Mutations in a minibinder against a YbaB/EbfC family protein

The target is a YbaB/EbfC DNA-binding family protein from Actinoplanes.

Target sequence: MTETTDRAADQALRNDLANVYGRYEELRSGVDELQRSLATMQVSATSPDGLVRATVNADGDLVDLRLDQQACREWNVETLARVIVETVQHASAGKHRQVEQLVTTHRPPDETA

Starting binder sequence: SELREEVEFIVEALFKQAELTGNGKFALRALANYAREEELFKIVLEIVKEKYPEYYNEFIEMFKKLFPDEYEKYKKYVN

Predicted starting complex, target first:
Amino acid sequence: MTETTDRAADQALRNDLANVYGRYEELRSGVDELQRSLATMQVSATSPDGLVRATVNADGDLVDLRLDQQACREWNVETLARVIVETVQHASAGKHRQVEQLVTTHRPPDETA
Amino acid sequence: SELREEVEFIVEALFKQAELTGNGKFALRALANYAREEELFKIVLEIVKEKYPEYYNEFIEMFKKLFPDEYEKYKKYVN
């Protein structure tokens, strides 16, 4: 009787600890997945005429820049420089939106529902 | 050549961007991305050495940082 009661109390404690660990592991797994997704994120934008394409990573660093030969024939240096800056800014804006969406997707489950 | 003139124009535009924004690291990063292919790397390297010598070492370091595999292949062109 006493041995059975002690075993039941031990099982209840083990179940409570397992539940806490399960919740912890769920949160930790979600953070790990978010970090991996951010580490591989690349967001591109193109200029309206398609002559400049810029790609940034989650940190906002430029990781790829493609310039069509036509841009060199159609634009002076100042215009090309401005379009490059604007295209990178558009890629960065898209990166911000994608990060926000990714964070929302990995929001931990809550108990409000 | 037409290619060299085109590359000179692009190099000038990227360094003009640096002047406009005060962000020299962005210009070097963009230039490295543009010069990722071997033929472009050779031409860009020549132009930077000739016309923008103050950025030569910084360009090499940025390229090595961003594209170490390509740098190992192209370092034979670096003096």

All structures and outcomes described here come from computational prediction, and none from experiment.

1. Put simply, Glu12Asp is predicted to make the starting binder hold the target less tightly. Glu12, in the binder's first helix, rests against the target's Val77. Aspartate keeps the charge but is one methylene shorter, which may leave less carbon to cover the valine. The variant cannot be placed reliably on the target, so this is only an inference. The starting design is kept.

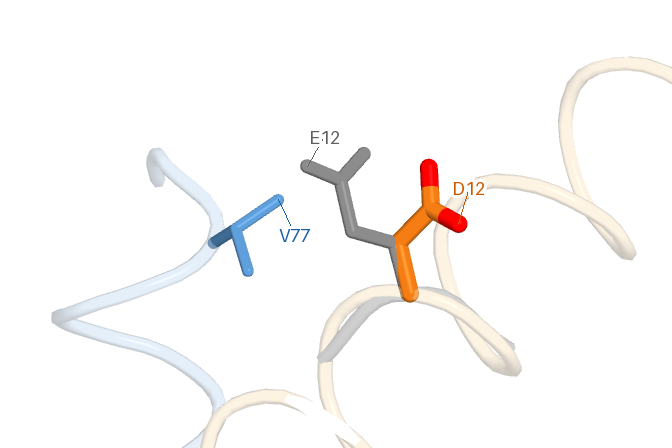
Glu12Asp beside the target's Val77, with the old side chain in gray, the new one in orange and target residues in blue. Here and below, any dashes link polar atoms that lie close in one sampled model; the discussion ignores those that don't recur across predictions.

2. The predicted verdict on Phe9Ile is reduced binding. The binder's Phe9, also in the first helix, lies across the target's Cys72, Asn76, Val77 and Leu80. Isoleucine is hydrophobic too, but probably cannot span this patch as a broad, flat ring does. No dependable bound structure emerges, and Phe9 stays.

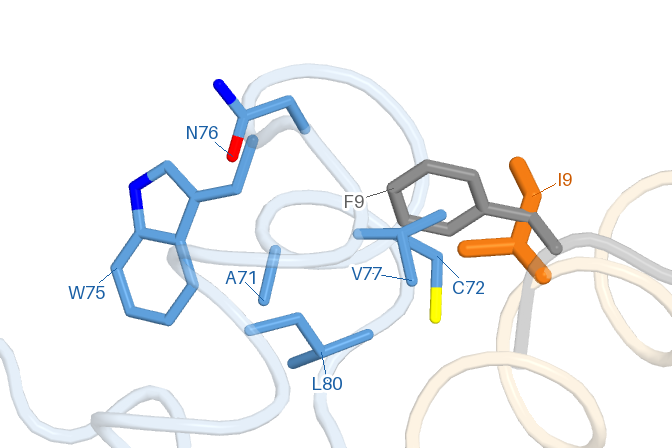
Phe9Ile with the target's Ala71, Cys72, Trp75, Asn76, Val77 and Leu80.

3. The Phe9Val variant probably binds worse than the starting design, by prediction. Valine offers even less surface than isoleucine to the patch between the target's Cys72 and Leu80, and its complex is likewise uncertain. The two variants suggest that hydrophobic character alone is not enough here, and phenylalanine is retained.

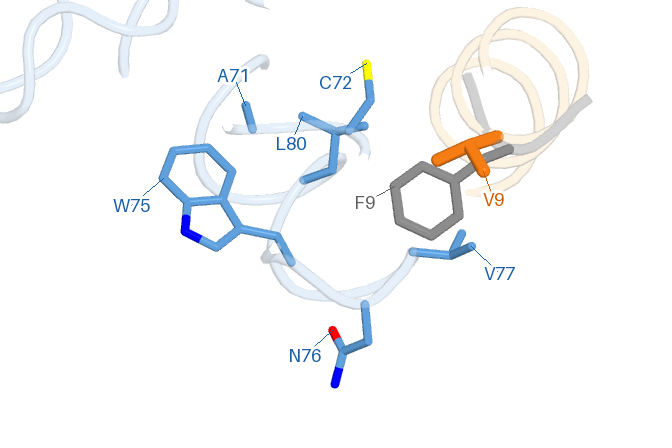
Phe9Val among target residues Ala71, Cys72, Trp75, Asn76, Val77 and Leu80.

4. The Asn33Val variant is expected to bind more tightly than the starting design. Asn33, in the binder's second helix, touches the target's strand at Val63 and Asp64 and hydrogen-bonds to the Asp64 backbone. Valine gives up that bond, keeps both neighbors and reaches Leu65. Elsewhere, the binder's Ala13 now meets the target's Val77, and its Tyr34 meets Leu67. A nonpolar fit against the strand appears to be worth more than the hydrogen bond. This variant becomes the best design so far.

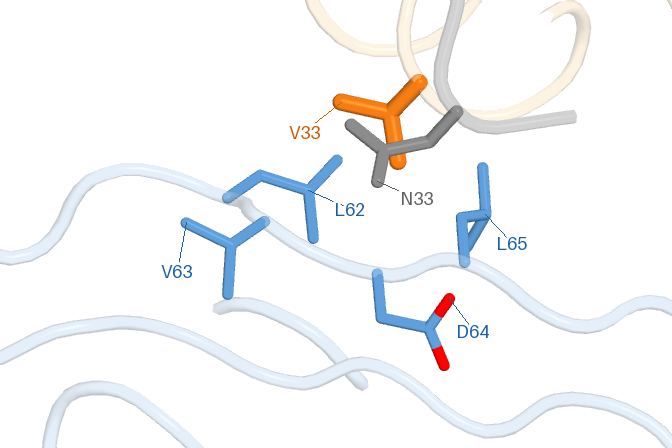
Asn33Val beside the target's Leu62, Val63, Asp64 and Leu65.

5. In short, Glu12Trp is predicted to loosen binding greatly relative to the best design so far. A rigid indole replaces the flexible glutamate next to the target's Val77. It may be too bulky for the space, though without a trustworthy model of the complex the cause remains open. Glu12 is kept.

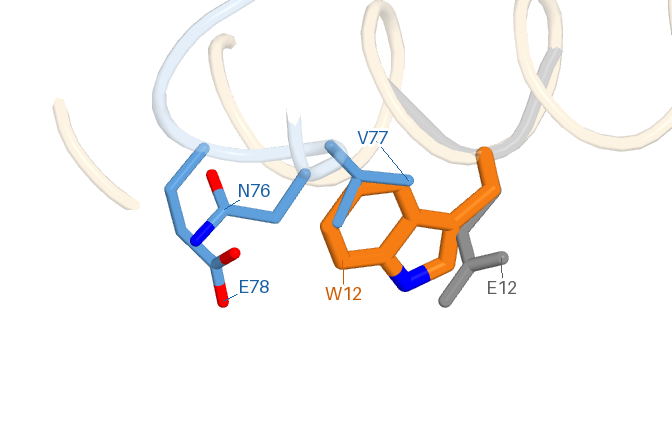
Glu12Trp, overlaid on the earlier design's pose, near the target's Asn76, Val77 and Glu78.

6. For Ile10Met, the computed verdict is greatly reduced binding. Ile10, in the binder's first helix, sits against the target's Leu67 and Cys72. Methionine is longer, unbranched and more flexible, and may fill that space less snugly. Its own contacts cannot be established, and the mutation is dropped.

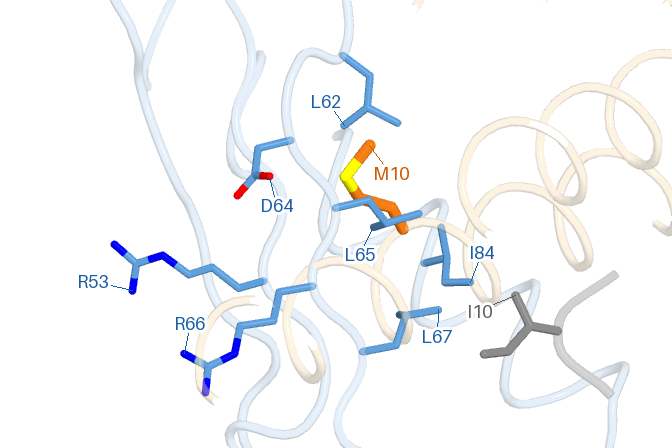
Ile10Met, overlaid on the earlier design's pose, with the target's Arg53, Leu62, Asp64, Leu65, Arg66, Leu67 and Ile84.

7. The Leu14Gln variant probably binds far worse, according to the prediction. The binder's Leu14 makes a hydrophobic contact with Ile84 on the target's helix. Glutamine would bring an amide to a side chain that offers no hydrogen bonds in return, a plausible cost, although no reliable binding arrangement is found. Leu14 stays.

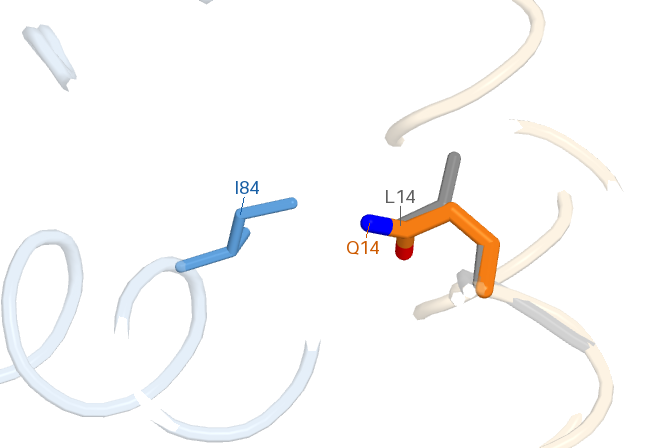
Leu14Gln, overlaid on the earlier design's pose, beside the target's Ile84.

8. The Leu14Trp variant is expected to bind much less tightly than the best design so far. Tryptophan is largely nonpolar, but far bigger than the leucine that meets the target's Ile84, and its placement is also uncertain. Together with the glutamine variant, this suggests that the site needs both nonpolar character and moderate size. Leucine is again retained.

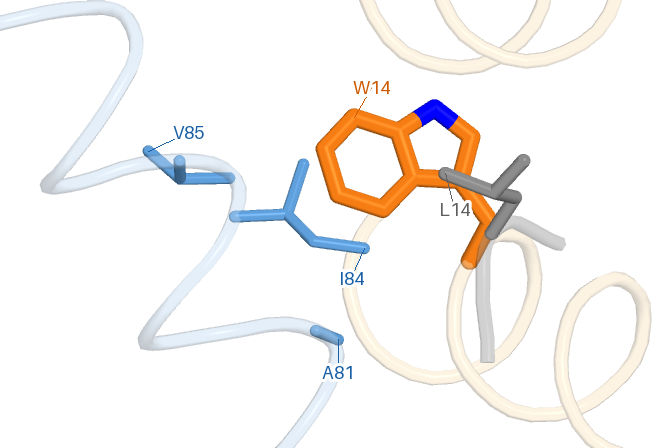
Leu14Trp with the target's Ala81, Ile84 and Val85.

9. Simply stated, Arg29Lys makes the predicted binding much weaker. Arg29, in the binder's second helix, lies along the target's loop residues Asp61 and Leu62 and hydrogen-bonds to the Leu62 backbone. Lysine preserves the positive charge but lacks the reach and multiple donors of the guanidinium group. Those features may be what matters, though the variant yields no credible complex to confirm it. Arg29 remains.

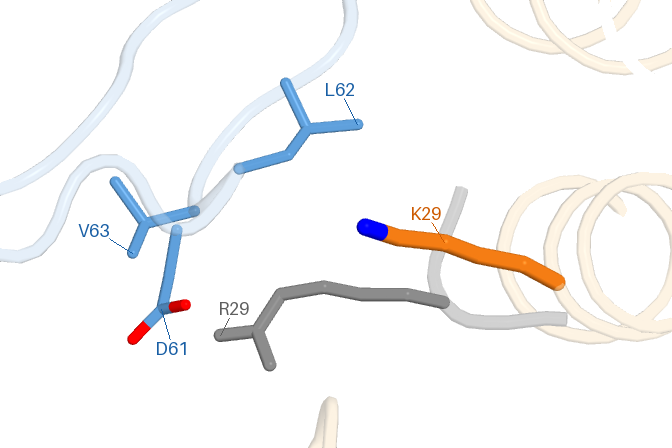
Arg29Lys, overlaid on the earlier design's pose, by the target's Asp61, Leu62 and Val63.

10. The verdict on Lys16Val is a large improvement in predicted binding. In the best design so far, Lys16 of the binder's first helix forms a salt bridge with the target's Glu78. Valine loses this pairing and only grazes the target's Val77. Exposed salt bridges often contribute little, because water competes for both charges, but the contacts do not explain so large a gain. Val16 is carried forward with Val33.

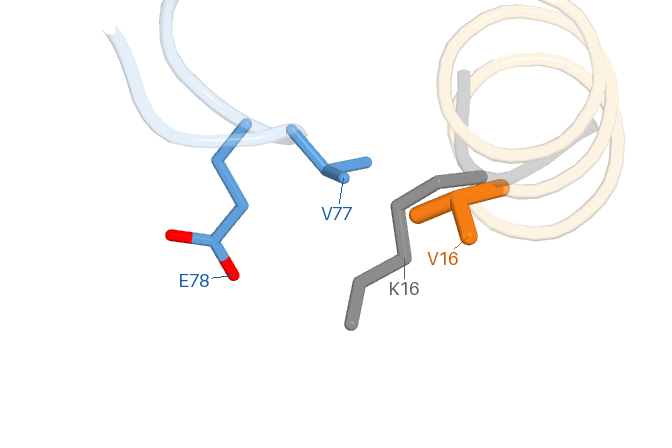
Lys16Val near the target's Val77 and Glu78.

11. Phe9Ile, now made on this improved design, probably binds far worse in the model. The binder's Ile9 makes only faint contact with the target's Cys72, Val77 and Leu80, it loses Asn76, and the binder settles in a different position. This supports the inference that the aromatic ring helps to seat the first helix. Phe9 is kept.

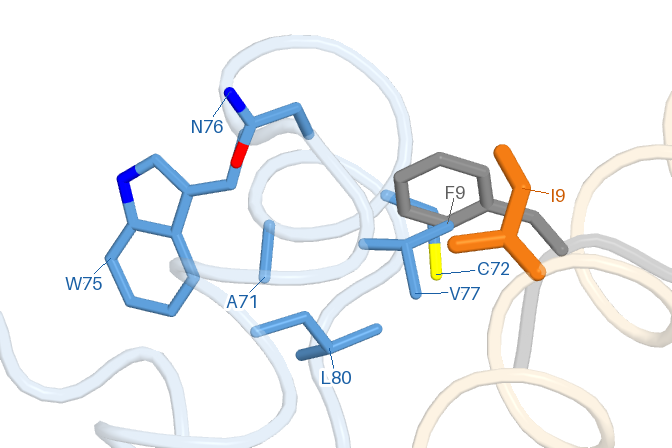
Phe9Ile against the target's Ala71, Cys72, Trp75, Asn76, Val77 and Leu80.

12. The Tyr34Arg variant is predicted to bind much less tightly than the best design so far. Tyr34, in the binder's second helix, leans on Leu67 of the target's strand. Arginine trades the ring for a flexible, charged chain, which is likely a poorer cover for leucine. The bound structure is too uncertain to show this, and the mutation is discarded.

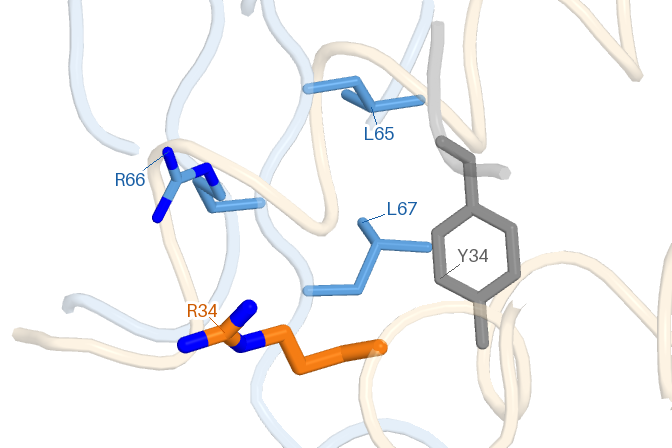
Tyr34Arg, overlaid on the earlier design's pose, with the target's Leu65, Arg66 and Leu67.

13. Put plainly, Val33Thr is expected to weaken the binder's hold considerably. Threonine has nearly the shape of valine, with a hydroxyl in place of one methyl. It keeps the contacts with the target's Val63, Asp64 and Leu65 and adds Leu62, while the binder's Arg29 gains a salt bridge to the target's Asp61. The added contacts do not account for the loss. The cost of burying a polar group may, and this would also fit valine's advantage over asparagine. Val33 stays.

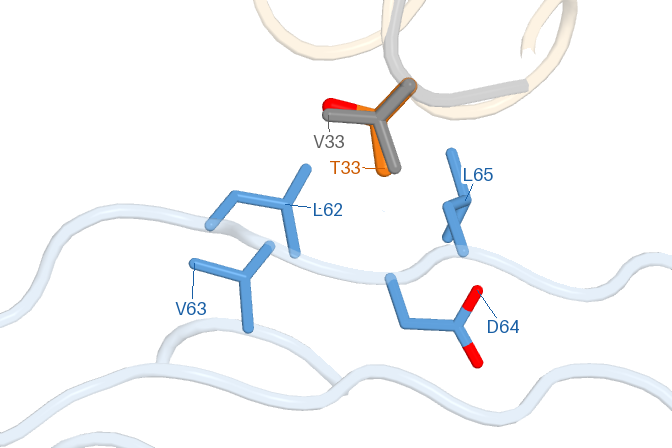
Val33Thr beside the target's Leu62, Val63, Asp64 and Leu65.

14. The computed verdict on Gln17Ala is improved binding. Gln17, in the binder's first helix, touches the target's Ala81 and Val85, whereas alanine touches only Ala81. Around it, the binder's Val16 and Leu20 gain contact with Ala81, and its Thr21 with Val85. The binder's Ala13 parts from Val77, and its Phe26 from Val85. Removing a long polar side chain seems to let this end of the helix settle closer to the target's nonpolar helix. Ala17 joins Val16 and Val33 in the best design so far.

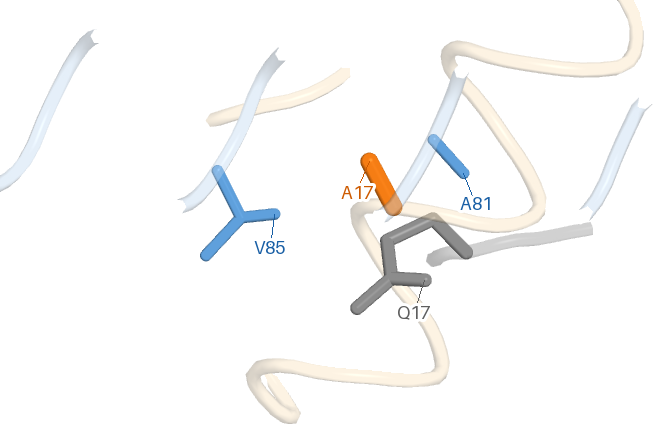
Gln17Ala facing the target's Ala81 and Val85.

15. The Val16Lys variant probably binds about equally well, as modelled. The restored lysine keeps contact with the target's Val77, gives up Ala81 and re-forms the salt bridge with Glu78, while the binder's Leu20 reaches the target's Arg82. Valine's large advantage in variant 10 therefore does not hold with Ala17 present. The two mutations may relieve the same problem, perhaps crowding between the helices. With nothing gained, Val16 is retained.

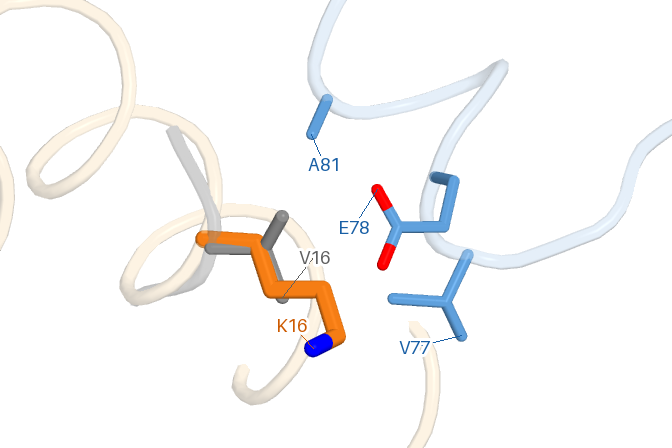
Val16Lys with the target's Val77, Glu78 and Ala81.

16. Glu12Asp, made on the best design so far, is predicted to leave binding about unchanged. Aspartate still touches the target's Val77, and the binder's Ala13 and Leu20 pick up the target's Ala81 and Arg82, respectively. The same mutation is unfavorable in the starting design, so a better-seated interface may depend less on the length of this side chain. Glu12 remains.

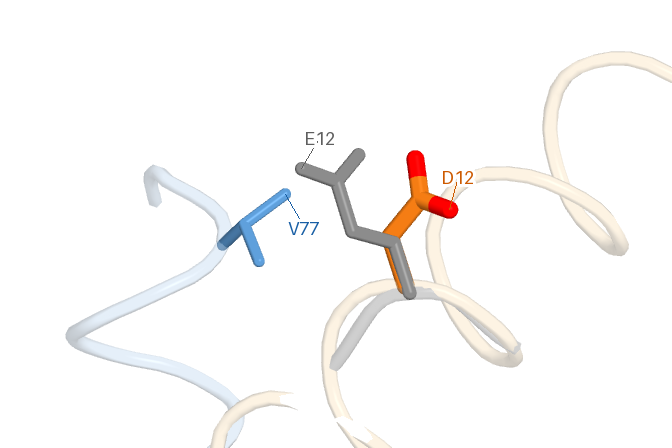
Glu12Asp next to the target's Val77.

17. In brief, Ala30Val is predicted to make binding much weaker. Ala30, in the binder's second helix, only brushes the target's Leu62 and Leu65. Valine presses against Leu62 and no longer touches Leu65. The binder's Val33 also meets Leu62, and its Arg29 forms a salt bridge with the target's Asp61. Despite these additions, the branched side chain may crowd a close approach, and valine also suits a helix less well than alanine. Ala30 is kept.

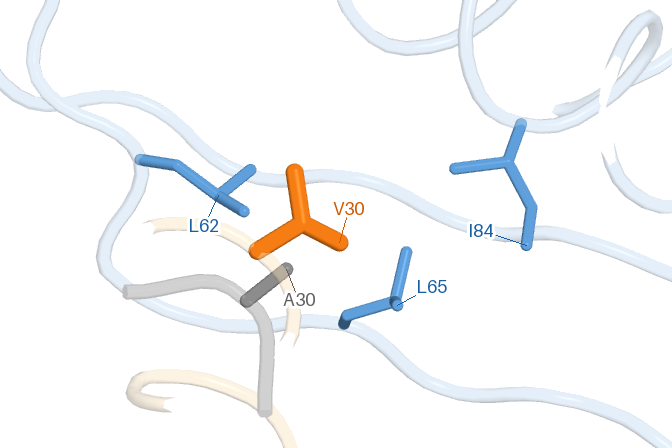
Ala30Val among the target's Leu62, Leu65 and Ile84.

The best design overall is variant 14, which carries Lys16Val + Gln17Ala + Asn33Val. It is predicted to bind far better than the starting design, and its interface is modelled with confidence.

Final binder sequence: SELREEVEFIVEALFVAAELTGNGKFALRALAVYAREEELFKIVLEIVKEKYPEYYNEFIEMFKKLFPDEYEKYKKYVN

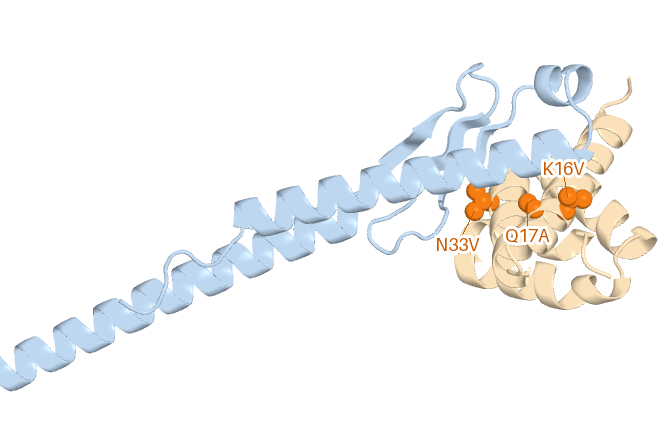
The whole final complex, with the target in pale blue, the binder in pale orange and the side chains that differ from the start as orange spheres.

The predictions favor a closely fitted, mostly nonpolar interface built from two binder helices. On the first, they favor an aromatic ring at position 9 over the target's Cys72, Val77 and Leu80, isoleucine at 10 against Leu67 and Cys72, and leucine at 14 against Ile84. A small residue at 17 suits the target's Ala81. With Ala17 in place, position 16 accepts valine or lysine, and in the final design position 12 accepts either acidic residue.

On the second helix, the predictions favor arginine at 29 for the target's Asp61–Leu62 loop, alanine at 30, valine at 33 against the Val63–Leu65 strand, and tyrosine at 34 against Leu67. They disfavor smaller aliphatic residues at 9, methionine at 10, polar groups at 14 and 33, added bulk at 12, 14 and 30, lysine at 29 and arginine at 34. An extra salt bridge or contact does not by itself signal better predicted binding, and side-chain size and polarity appear to be the better guides on this target.